The target is a methyltransferase domain-containing protein from Enterococcus.

Target sequence: MIREIKMEVPMFSQSQDSIWLDDHIAPKMLAAHLDSEFDGATRNSEYISQSMKWLTQKCPVQEFPKLLDLGCGPGIYAEKFCEAGYQVKGIDFSELSIAYAKNSAKEKDYTIDYQCGDYLTADLGKEQYDVIVLIYCDLGVFSPTDRQRIFQKVYRALKPGGRFIFDVFTPQKYAAFEEANTWQVEEDNFWTKEKCIHLSAQKTYPGTTTYLDQHYLLYPDSFKEFFIWETVFAEEELLAELKKIGFASNEICGDLLGRPSMVESETLCFVVEK

Starting minibinder sequence: SREERRERLYPALRYLNLQLKQEGVYLLDDFNDTEEDVQVLMDYARDNPQYQEGYEFAKLFME

Predicted structure:
Amino acid sequence: MIREIKMEVPMFSQSQDSIWLDDHIAPKMLAAHLDSEFDGATRNSEYISQSMKWLTQKCPVQEFPKLLDLGCGPGIYAEKFCEAGYQVKGIDFSELSIAYAKNSAKEKDYTIDYQCGDYLTADLGKEQYDVIVLIYCDLGVFSPTDRQRIFQKVYRALKPGGRFIFDVFTPQKYAAFEEANTWQVEEDNFWTKEKCIHLSAQKTYPGTTTYLDQHYLLYPDSFKEFFIWETVFAEEELLAELKKIGFASNEICGDLLGRPSMVESETLCFVVEK
Amino acid sequence: SREERRERLYPALRYLNLQLKQEGVYLLDDFNDTEEDVQVLMDYARDNPQYQEGYEFAKLFME
Repeated sequence: MIREIKMEVPMFSQSQDSIWLDDHIAPKMLAAHLDSEFDGATRNSEYISQSMKWLTQKCPVQEFPKLLDLGCGPGIYAEKFCEAGYQVKGIDFSELSIAYAKNSAKEKDYTIDYQCGDYLTADLGKEQYDVIVLIYCDLGVFSPTDRQRIFQKVYRALKPGGRFIFDVFTPQKYAAFEEANTWQVEEDNFWTKEKCIHLSAQKTYPGTTTYLDQHYLLYPDSFKEFFIWETVFAEEELLAELKKIGFASNEICGDLLGRPSMVESETLCFVVEK
Repeated sequence: SREERRERLYPALRYLNLQLKQEGVYLLDDFNDTEEDVQVLMDYARDNPQYQEGYEFAKLFME
């Protein structure tokens, strides 16, 4: 199917390969999520611990006992919610992450309902959850259309008075961004086991706040392609989208610790209600 | 095929030319998928130590 390496691709187009599913890269992505001192794929363990204090304050288990963790990965937050007494369901599209999460829960004798699936297409049900979380800025990978679908599905799945909590990146994350093209030989590292020519491009799309990290790994007889999309958001734009769906704002702050948003903040956290 | 292998070389060299421009080295205004352009970039990679590993590997795409 992949016959051509294109310099320009349509916004939010899907690459043939996925860093989450690649036999070489996906295990390294899982390892990064599990590293308690690494802040690349998820927050470090101190941040996670502090965020749990705030999250359980915002949605006390006595009032919000049924929780859905959208994009749960290997279950780091899902297990902490379980420990705090929530009835937890987690959904993630990565088979490797879900397999790890199920095994971890089994070893700890935790009851967590894990499902491997794409939450764009999965049935989240109607009025099933008291709280739904979408943690570590995952929303920005979706097109505006897909983002609206996610909001609609979450709204439907929440009970009346239920809360949706998520974080996103702001334009400040990309304040120093410059487009770049890179040509490099890679071998036995994060990207590849075998020697390849690694082409990468970091691009903007004019008139948008969407960024592409575009990668090709070239081997003499094959190649892999990976597109990594990220959209950053202003508070007002997202709030307007959420209100159009039917959500009411409860709180907007700078992060999952509930700290106030500042001009230099690279994240925003939304707590909205049905 | 050999032709498919060689065709993957074109985007590799296009990216190399773009990277060189970012570093202040202006060999080609644009890479136009011609043998002349291929030779210009391959010669530069051969003759510059930081690109020699890439040059040796890229030869597998040519022969």

All structures and binding outcomes here are computed predictions, and none has been measured.

## Step 1: L16→A and L18→E

In the binder's first helix, L16 rests against target W183 and L18 against target N181. Are L16→A and L18→E together predicted to weaken the interaction?

Prediction: Yes, it weakens, so the starting design remains the parent, the best design so far. Both new residues keep the same partners and binder Y15 gains a hydrogen bond to target Q214, but binder Y51 loses target W183. Thinner packing around that tryptophan may be the cost, though neither edit is tested alone.

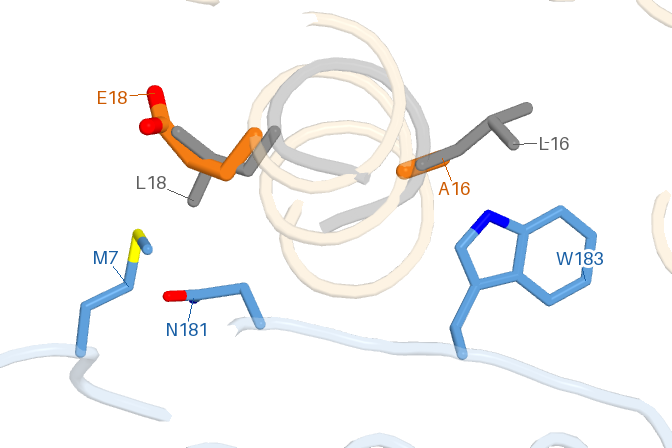
L16→A and L18→E, with old side chains gray, new ones orange, and target M7, N181 and W183 blue. Dashes in these pictures mark polar contacts in a single prediction; a bond that most other predictions lack is treated as absent in the text.

## Step 2: L16→Y and E53→F

Binder L16 touches target W183, while E53, in the third helix, lies against target V185, near E187, and forms a salt bridge with K195. Statement: L16→Y with E53→F would impair predicted recognition of the target. True?

Prediction: True, and severely, so the parent stays. The variant cannot be placed reliably on the target, leaving no contacts to explain the result. Crowding by the rings and loss of the salt bridge are both possible.

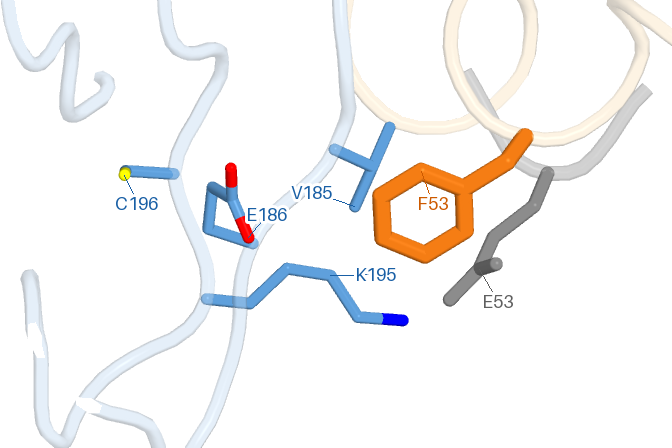
E53→F, with the variant laid onto the parent's pose, beside target V185, E186, K195 and C196.

## Step 3: Q22→H

Q22, late in the binder's first helix, touches target A180 and N181 and hydrogen-bonds to the latter's backbone. Assess whether Q22→H damages modelled binding.

Prediction: It doesn't; binding is stable, and the parent is kept. H22 only grazes target E178, which suggests that the glutamine's hydrogen bond contributes little.

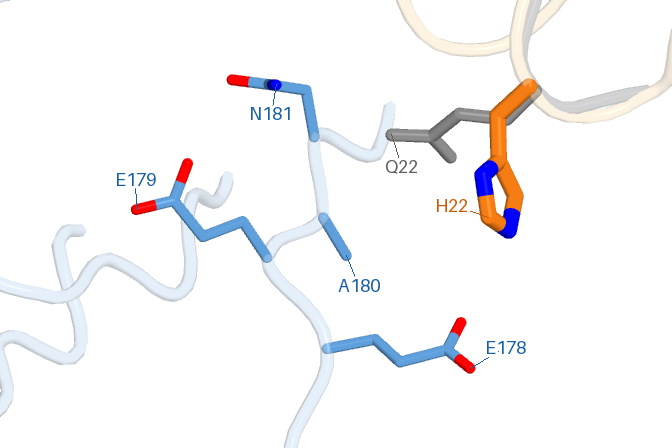
Q22→H beside target E178, E179, A180 and N181.

## Step 4: R8→N

R8, in the binder's first helix, hydrogen-bonds to the backbone of target Y219 and P220 and leans on D221 and S222. Is it true that R8→N would leave predicted binding unaffected?

Prediction: No, binding rises, and this variant becomes the parent. N8 hydrogen-bonds to the backbone of target Y219 and S222. The backbone of binder S1 now bonds to target D221, and binder E4 reaches target I2, though it also nears the like-charged D221. The short amide probably satisfies the target backbone while letting the start of the helix settle closer.

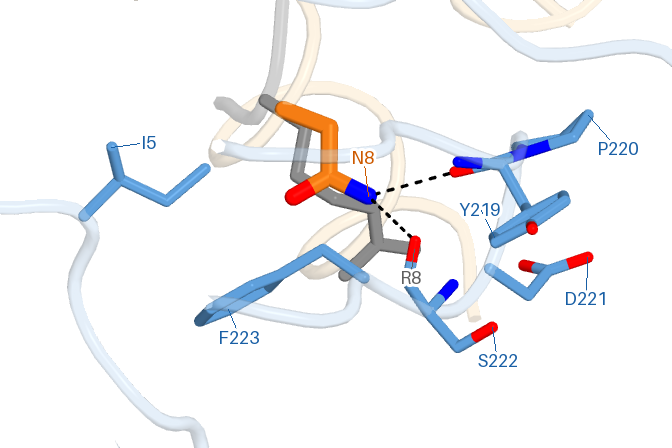
R8→N with target I5 and the stretch from Y219 to F223.

## Step 5: Y15→F

Y15, midway along the binder's first helix, sits against target M7 and L199. What is expected to happen to binding with Y15→F?

Prediction: Binding stays put, and the edit is not adopted. F15 keeps both partners and adds target N181, S200 and A201. The hydroxyl appears dispensable in this parent.

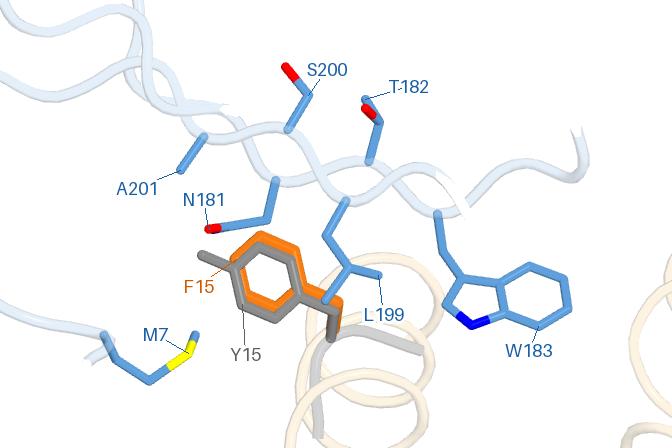
Y15→F among target M7, N181, W183, L199, S200 and A201.

## Step 6: G54→V and L60→M

In the binder's third helix, G54 just brushes target W183 and V185, and L60 rests on target P220. Do G54→V and L60→M weaken the computed interaction?

Prediction: Yes, greatly, and both are dropped. V54 presses against target W183 and V185, M60 hardly reaches P220, and binder E3 and E4 lose their packing on the target. A branched side chain where glycine allowed a close approach may shift the binder, although the methionine could share the blame.

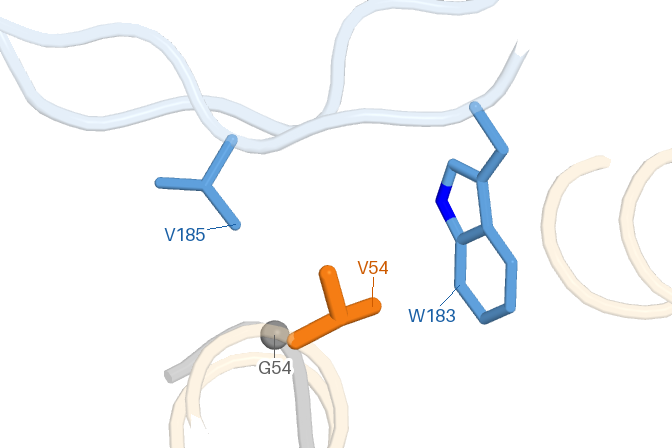
G54→V beside target W183 and V185.

## Step 7: P11→F

P11, within the binder's first helix, touches only target I5. Statement: P11→F would impair predicted recognition. True?

Prediction: Not true; recognition improves, and F11 joins N8 in the parent. The ring contacts target I5, K6, M7, L199 and Y216, and binder Y15 also reaches Y216, although binder E3 and E4 lose packing. Phenylalanine likely fills a largely hydrophobic patch that proline cannot span. Removing proline may also steady the helix.

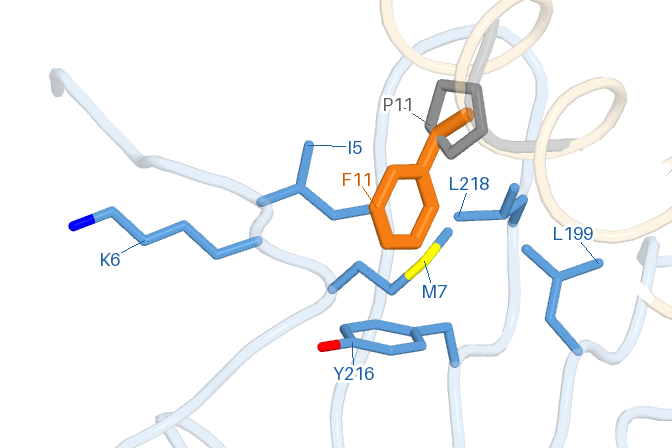
P11→F among target I5, K6, M7, L199, Y216 and L218.

## Step 8: E4→L

E4, early in the binder's first helix, lies near target D221, another negative charge. Assess whether E4→L damages predicted binding.

Prediction: It doesn't; binding holds level, and the parent is unchanged. L4 settles against target I2 and D221. Removing the repulsion seems to offer little, perhaps because water already screens it.

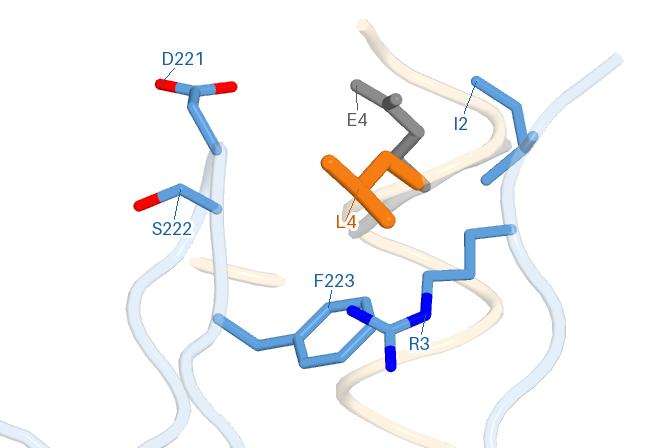
E4→L near target I2, R3, D221, S222 and F223.

## Step 9: Q22→H

In the current parent, binder Q22 still touches target A180 and bonds to the backbone of N181. Is it true that Q22→H would leave modelled binding unaffected here?

Prediction: Yes, essentially unaffected, and Q22 stays. The histidine makes only glancing contact with target N181, and binder Q19 slips off target W183. As in step 3, position 22 looks peripheral.

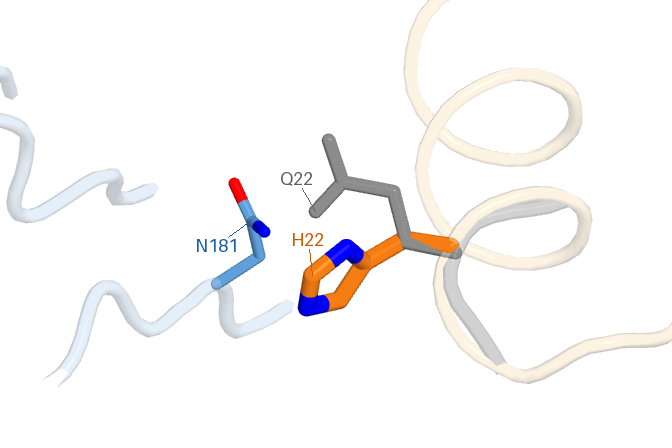
Q22→H beside target N181, with the old binder laid onto the new pose.

## Step 10: R14→G

R14, in the binder's first helix, lies against target M7. If R14→G is introduced, what happens to predicted binding?

Prediction: It stays about the same, and the parent is retained. G14 has no consistent partner, and binder F11 and Q22 lose target K6 and A180, respectively. Binder Y15 trades target Y216 for N181, W183 and a hydrogen bond to the S200 backbone. Either the arginine adds little or this rearrangement compensates.

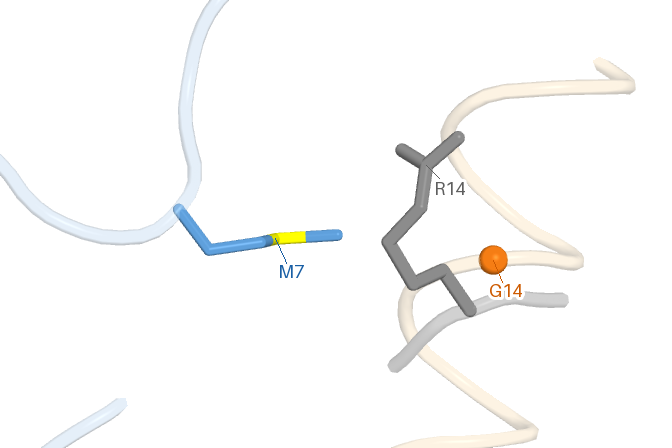
R14→G beside target M7.

## Step 11: E4→Q and A12→I

Binder E4 sits near the like-charged target D221. A12, on the same helix, touches target I197 and hydrogen-bonds through its own backbone to W183. Are E4→Q and A12→I expected to weaken the interaction?

Prediction: No, it tightens, and both edits enter the parent. Q4 touches target I2 and bonds to the R3 backbone. I12 keeps its backbone bond and nestles against target W183, I197 and L218. Nearby contacts shift, with binder N8 gaining target L218 and binder Q19 losing its bond to the target W183 backbone. Fuller hydrophobic packing and the new hydrogen bond may each help, but their shares cannot be separated.

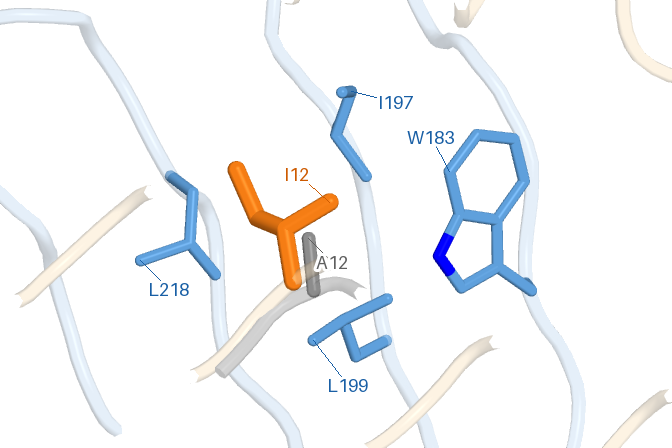
A12→I among target W183, I197, L199 and L218.

## Step 12: N8→V and F11→M

Binder N8 touches target L218 and bonds to the backbone of Y219 and S222, while binder F11 spans target I5, K6, M7, L199 and Y216. Statement: N8→V with F11→M would impair modelled recognition. True?

Prediction: True, by a wide margin, so the parent stands. V8 merely skims target I5 and L218, and M11 keeps all the ring's partners except Y216. Binder S1 and Q4 also lose their hydrogen bonds. Valine's side chain cannot hydrogen-bond, which plausibly unmoors the start of the helix, though losing the ring may matter too.

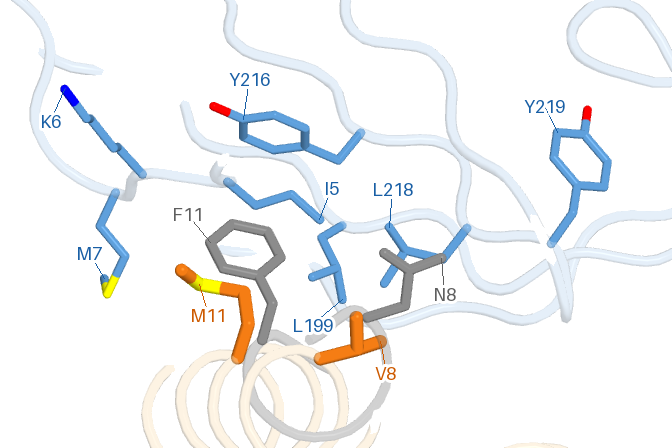
N8→V and F11→M with target I5, M7, L199, Y216, L218 and Y219.

## Step 13: E7→L and Y15→R

In the binder's first helix, E7 touches target I2. Binder Y15 contacts target M7, N181, W183 and L199 and bonds to the backbone of S200 and A201. Assess whether E7→L with Y15→R damages computed binding.

Prediction: It doesn't; binding is stable, and neither edit is kept. L7 only brushes target I2 and R3, and binder Q4 loses I2. R15 lies along target M7 and L199, hydrogen-bonding to N181 and the S200 backbone. Arginine's long stem and polar tip seem able to stand in for tyrosine.

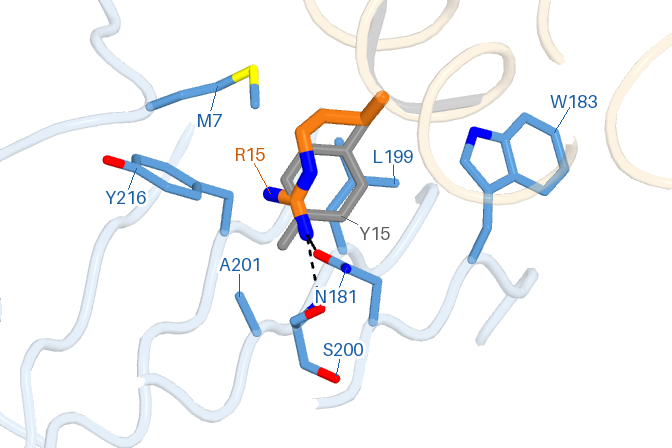
Y15→R among target M7, N181, W183, L199, S200 and A201.

## Step 14: Q19→M and F61→V

Q19, in the binder's first helix, bonds to the target T182 backbone and touches W183. F61, in its third helix, covers target L218, Y219 and P220. Would Q19→M with F61→V leave predicted binding unaffected?

Prediction: No, binding drops, and the pair is discarded. M19 contacts target N181, T182 and W183 without the hydrogen bond, and V61 reaches only P220. Binder I12 also loses its bond to target W183. The missing polar contacts, the smaller side chain at 61, or both could be responsible.

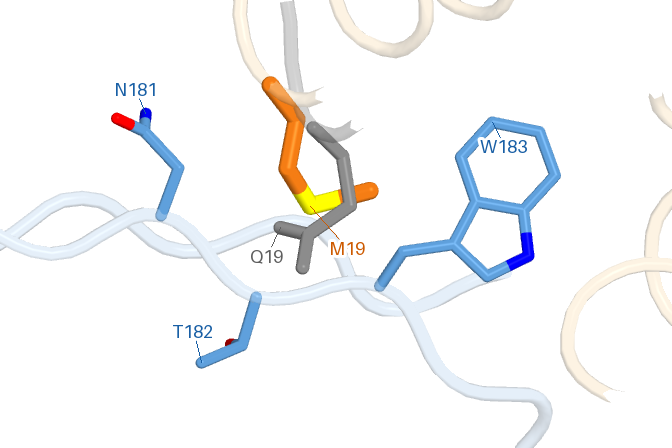
Q19→M beside target N181, T182 and W183.

## Step 15: E7→D and F11→R

Binder E7 touches target I2, and binder F11 lies among target I5, K6, M7, L199 and Y216. What is expected to happen to binding with E7→D and F11→R?

Prediction: It decreases sharply, and the parent stays. D7 keeps target I2, while R11 contacts target L199, Y216 and L218 but leaves I5, K6 and M7. Binder Q4 also loses its bond to target R3. A charge in this hydrophobic patch is the likelier cause, though the edits are not separated.

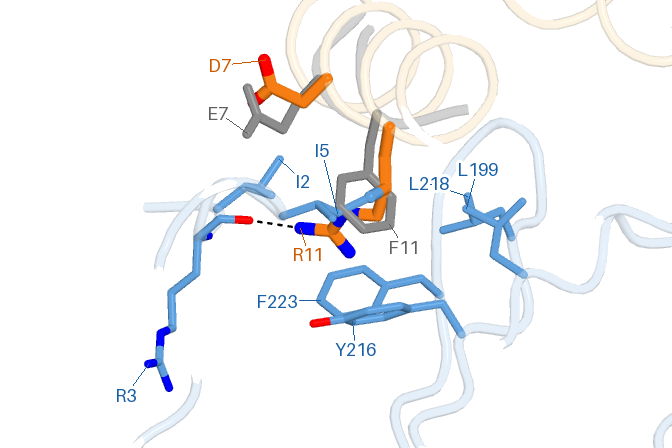
E7→D and F11→R with target I2, I5, L199, Y216 and L218.

## Step 16: Q4→R and L18→R

Binder Q4 touches target I2 and bonds to the R3 backbone, and binder L18 now rests on target M7. Do Q4→R and L18→R weaken the modelled interaction?

Prediction: No, it is essentially unaffected, and the parent is kept. R4 retains both contacts and adds target D221, S222 and F223. R18 forms a salt bridge with target E8 but approaches the positive K203. That repulsion, or the cost of ordering two flexible side chains, may offset the gains.

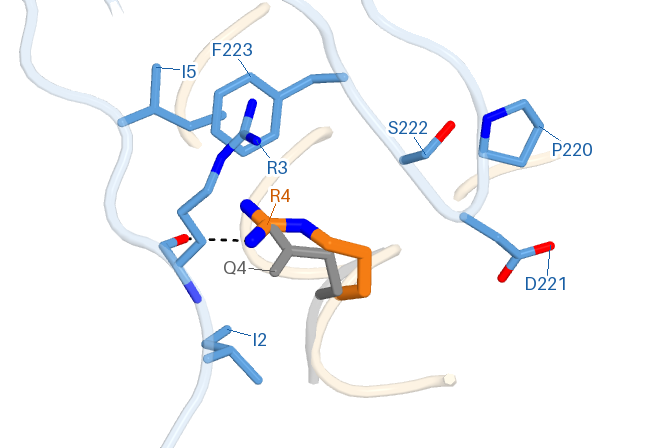
Q4→R near target I2, R3, D221, S222 and F223.

## Step 17: L18→F

Binder L18 has target M7 as its only partner. Statement: L18→F would impair predicted recognition. True?

Prediction: Not true; recognition stays steady, and L18 remains. F18 touches target M7 and N181, while binder S1, Q22 and F57 lose contacts with the target. This position probably lies on the rim, where extra bulk earns little.

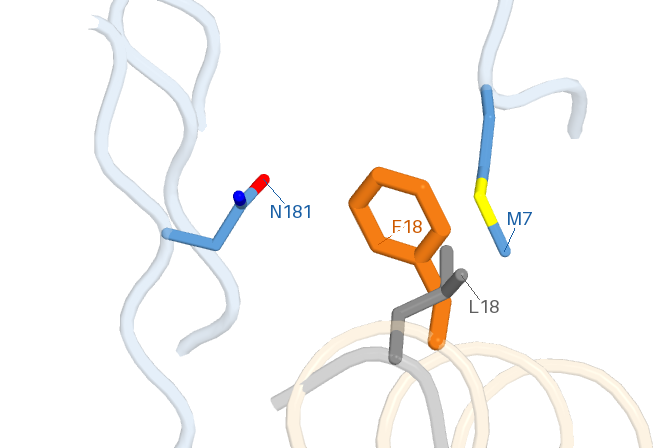
L18→F beside target M7 and N181.

## What this target wants

The best design overall comes from step 11. It carries E4→Q, R8→N, P11→F and A12→I, has a confidently modelled interface, and is predicted to bind far better than the start.

Final sequence: SREQRRENLYFILRYLNLQLKQEGVYLLDDFNDTEEDVQVLMDYARDNPQYQEGYEFAKLFME

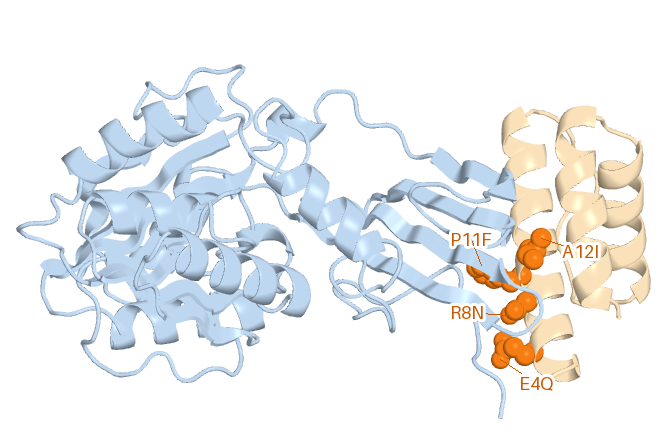
The whole final complex, with the target pale blue, the binder pale orange, and side chains that differ from the start as orange spheres.

The predictions favor an interface built on binder positions 8, 11 and 12. Position 8 suits a short amide that bonds to the backbone of target Y219 and S222. Position 11 suits an aromatic ring bridging the target's I5–M7 loop and its strand residues L199 and Y216. Isoleucine at 12, against target W183, I197 and L218, is favored together with glutamine at 4. In the binder's third helix, F57 and F61 extend the hydrophobic cover around target I197 and L218–P220.

Binder positions 4, 7, 14, 15, 18 and 22 each accept some substitution with little predicted change, although every residue tried at 15 keeps contact with target M7 and L199. Added contacts alone do not ensure a predicted gain.

The warnings all come from paired edits, so individual blame is uncertain. The predictions favor keeping a hydrogen-bonding side chain at binder position 8, avoiding charge or loss of the ring at 11, avoiding bulk at 54, and leaving L16, Q19, E53, L60 and F61 in place.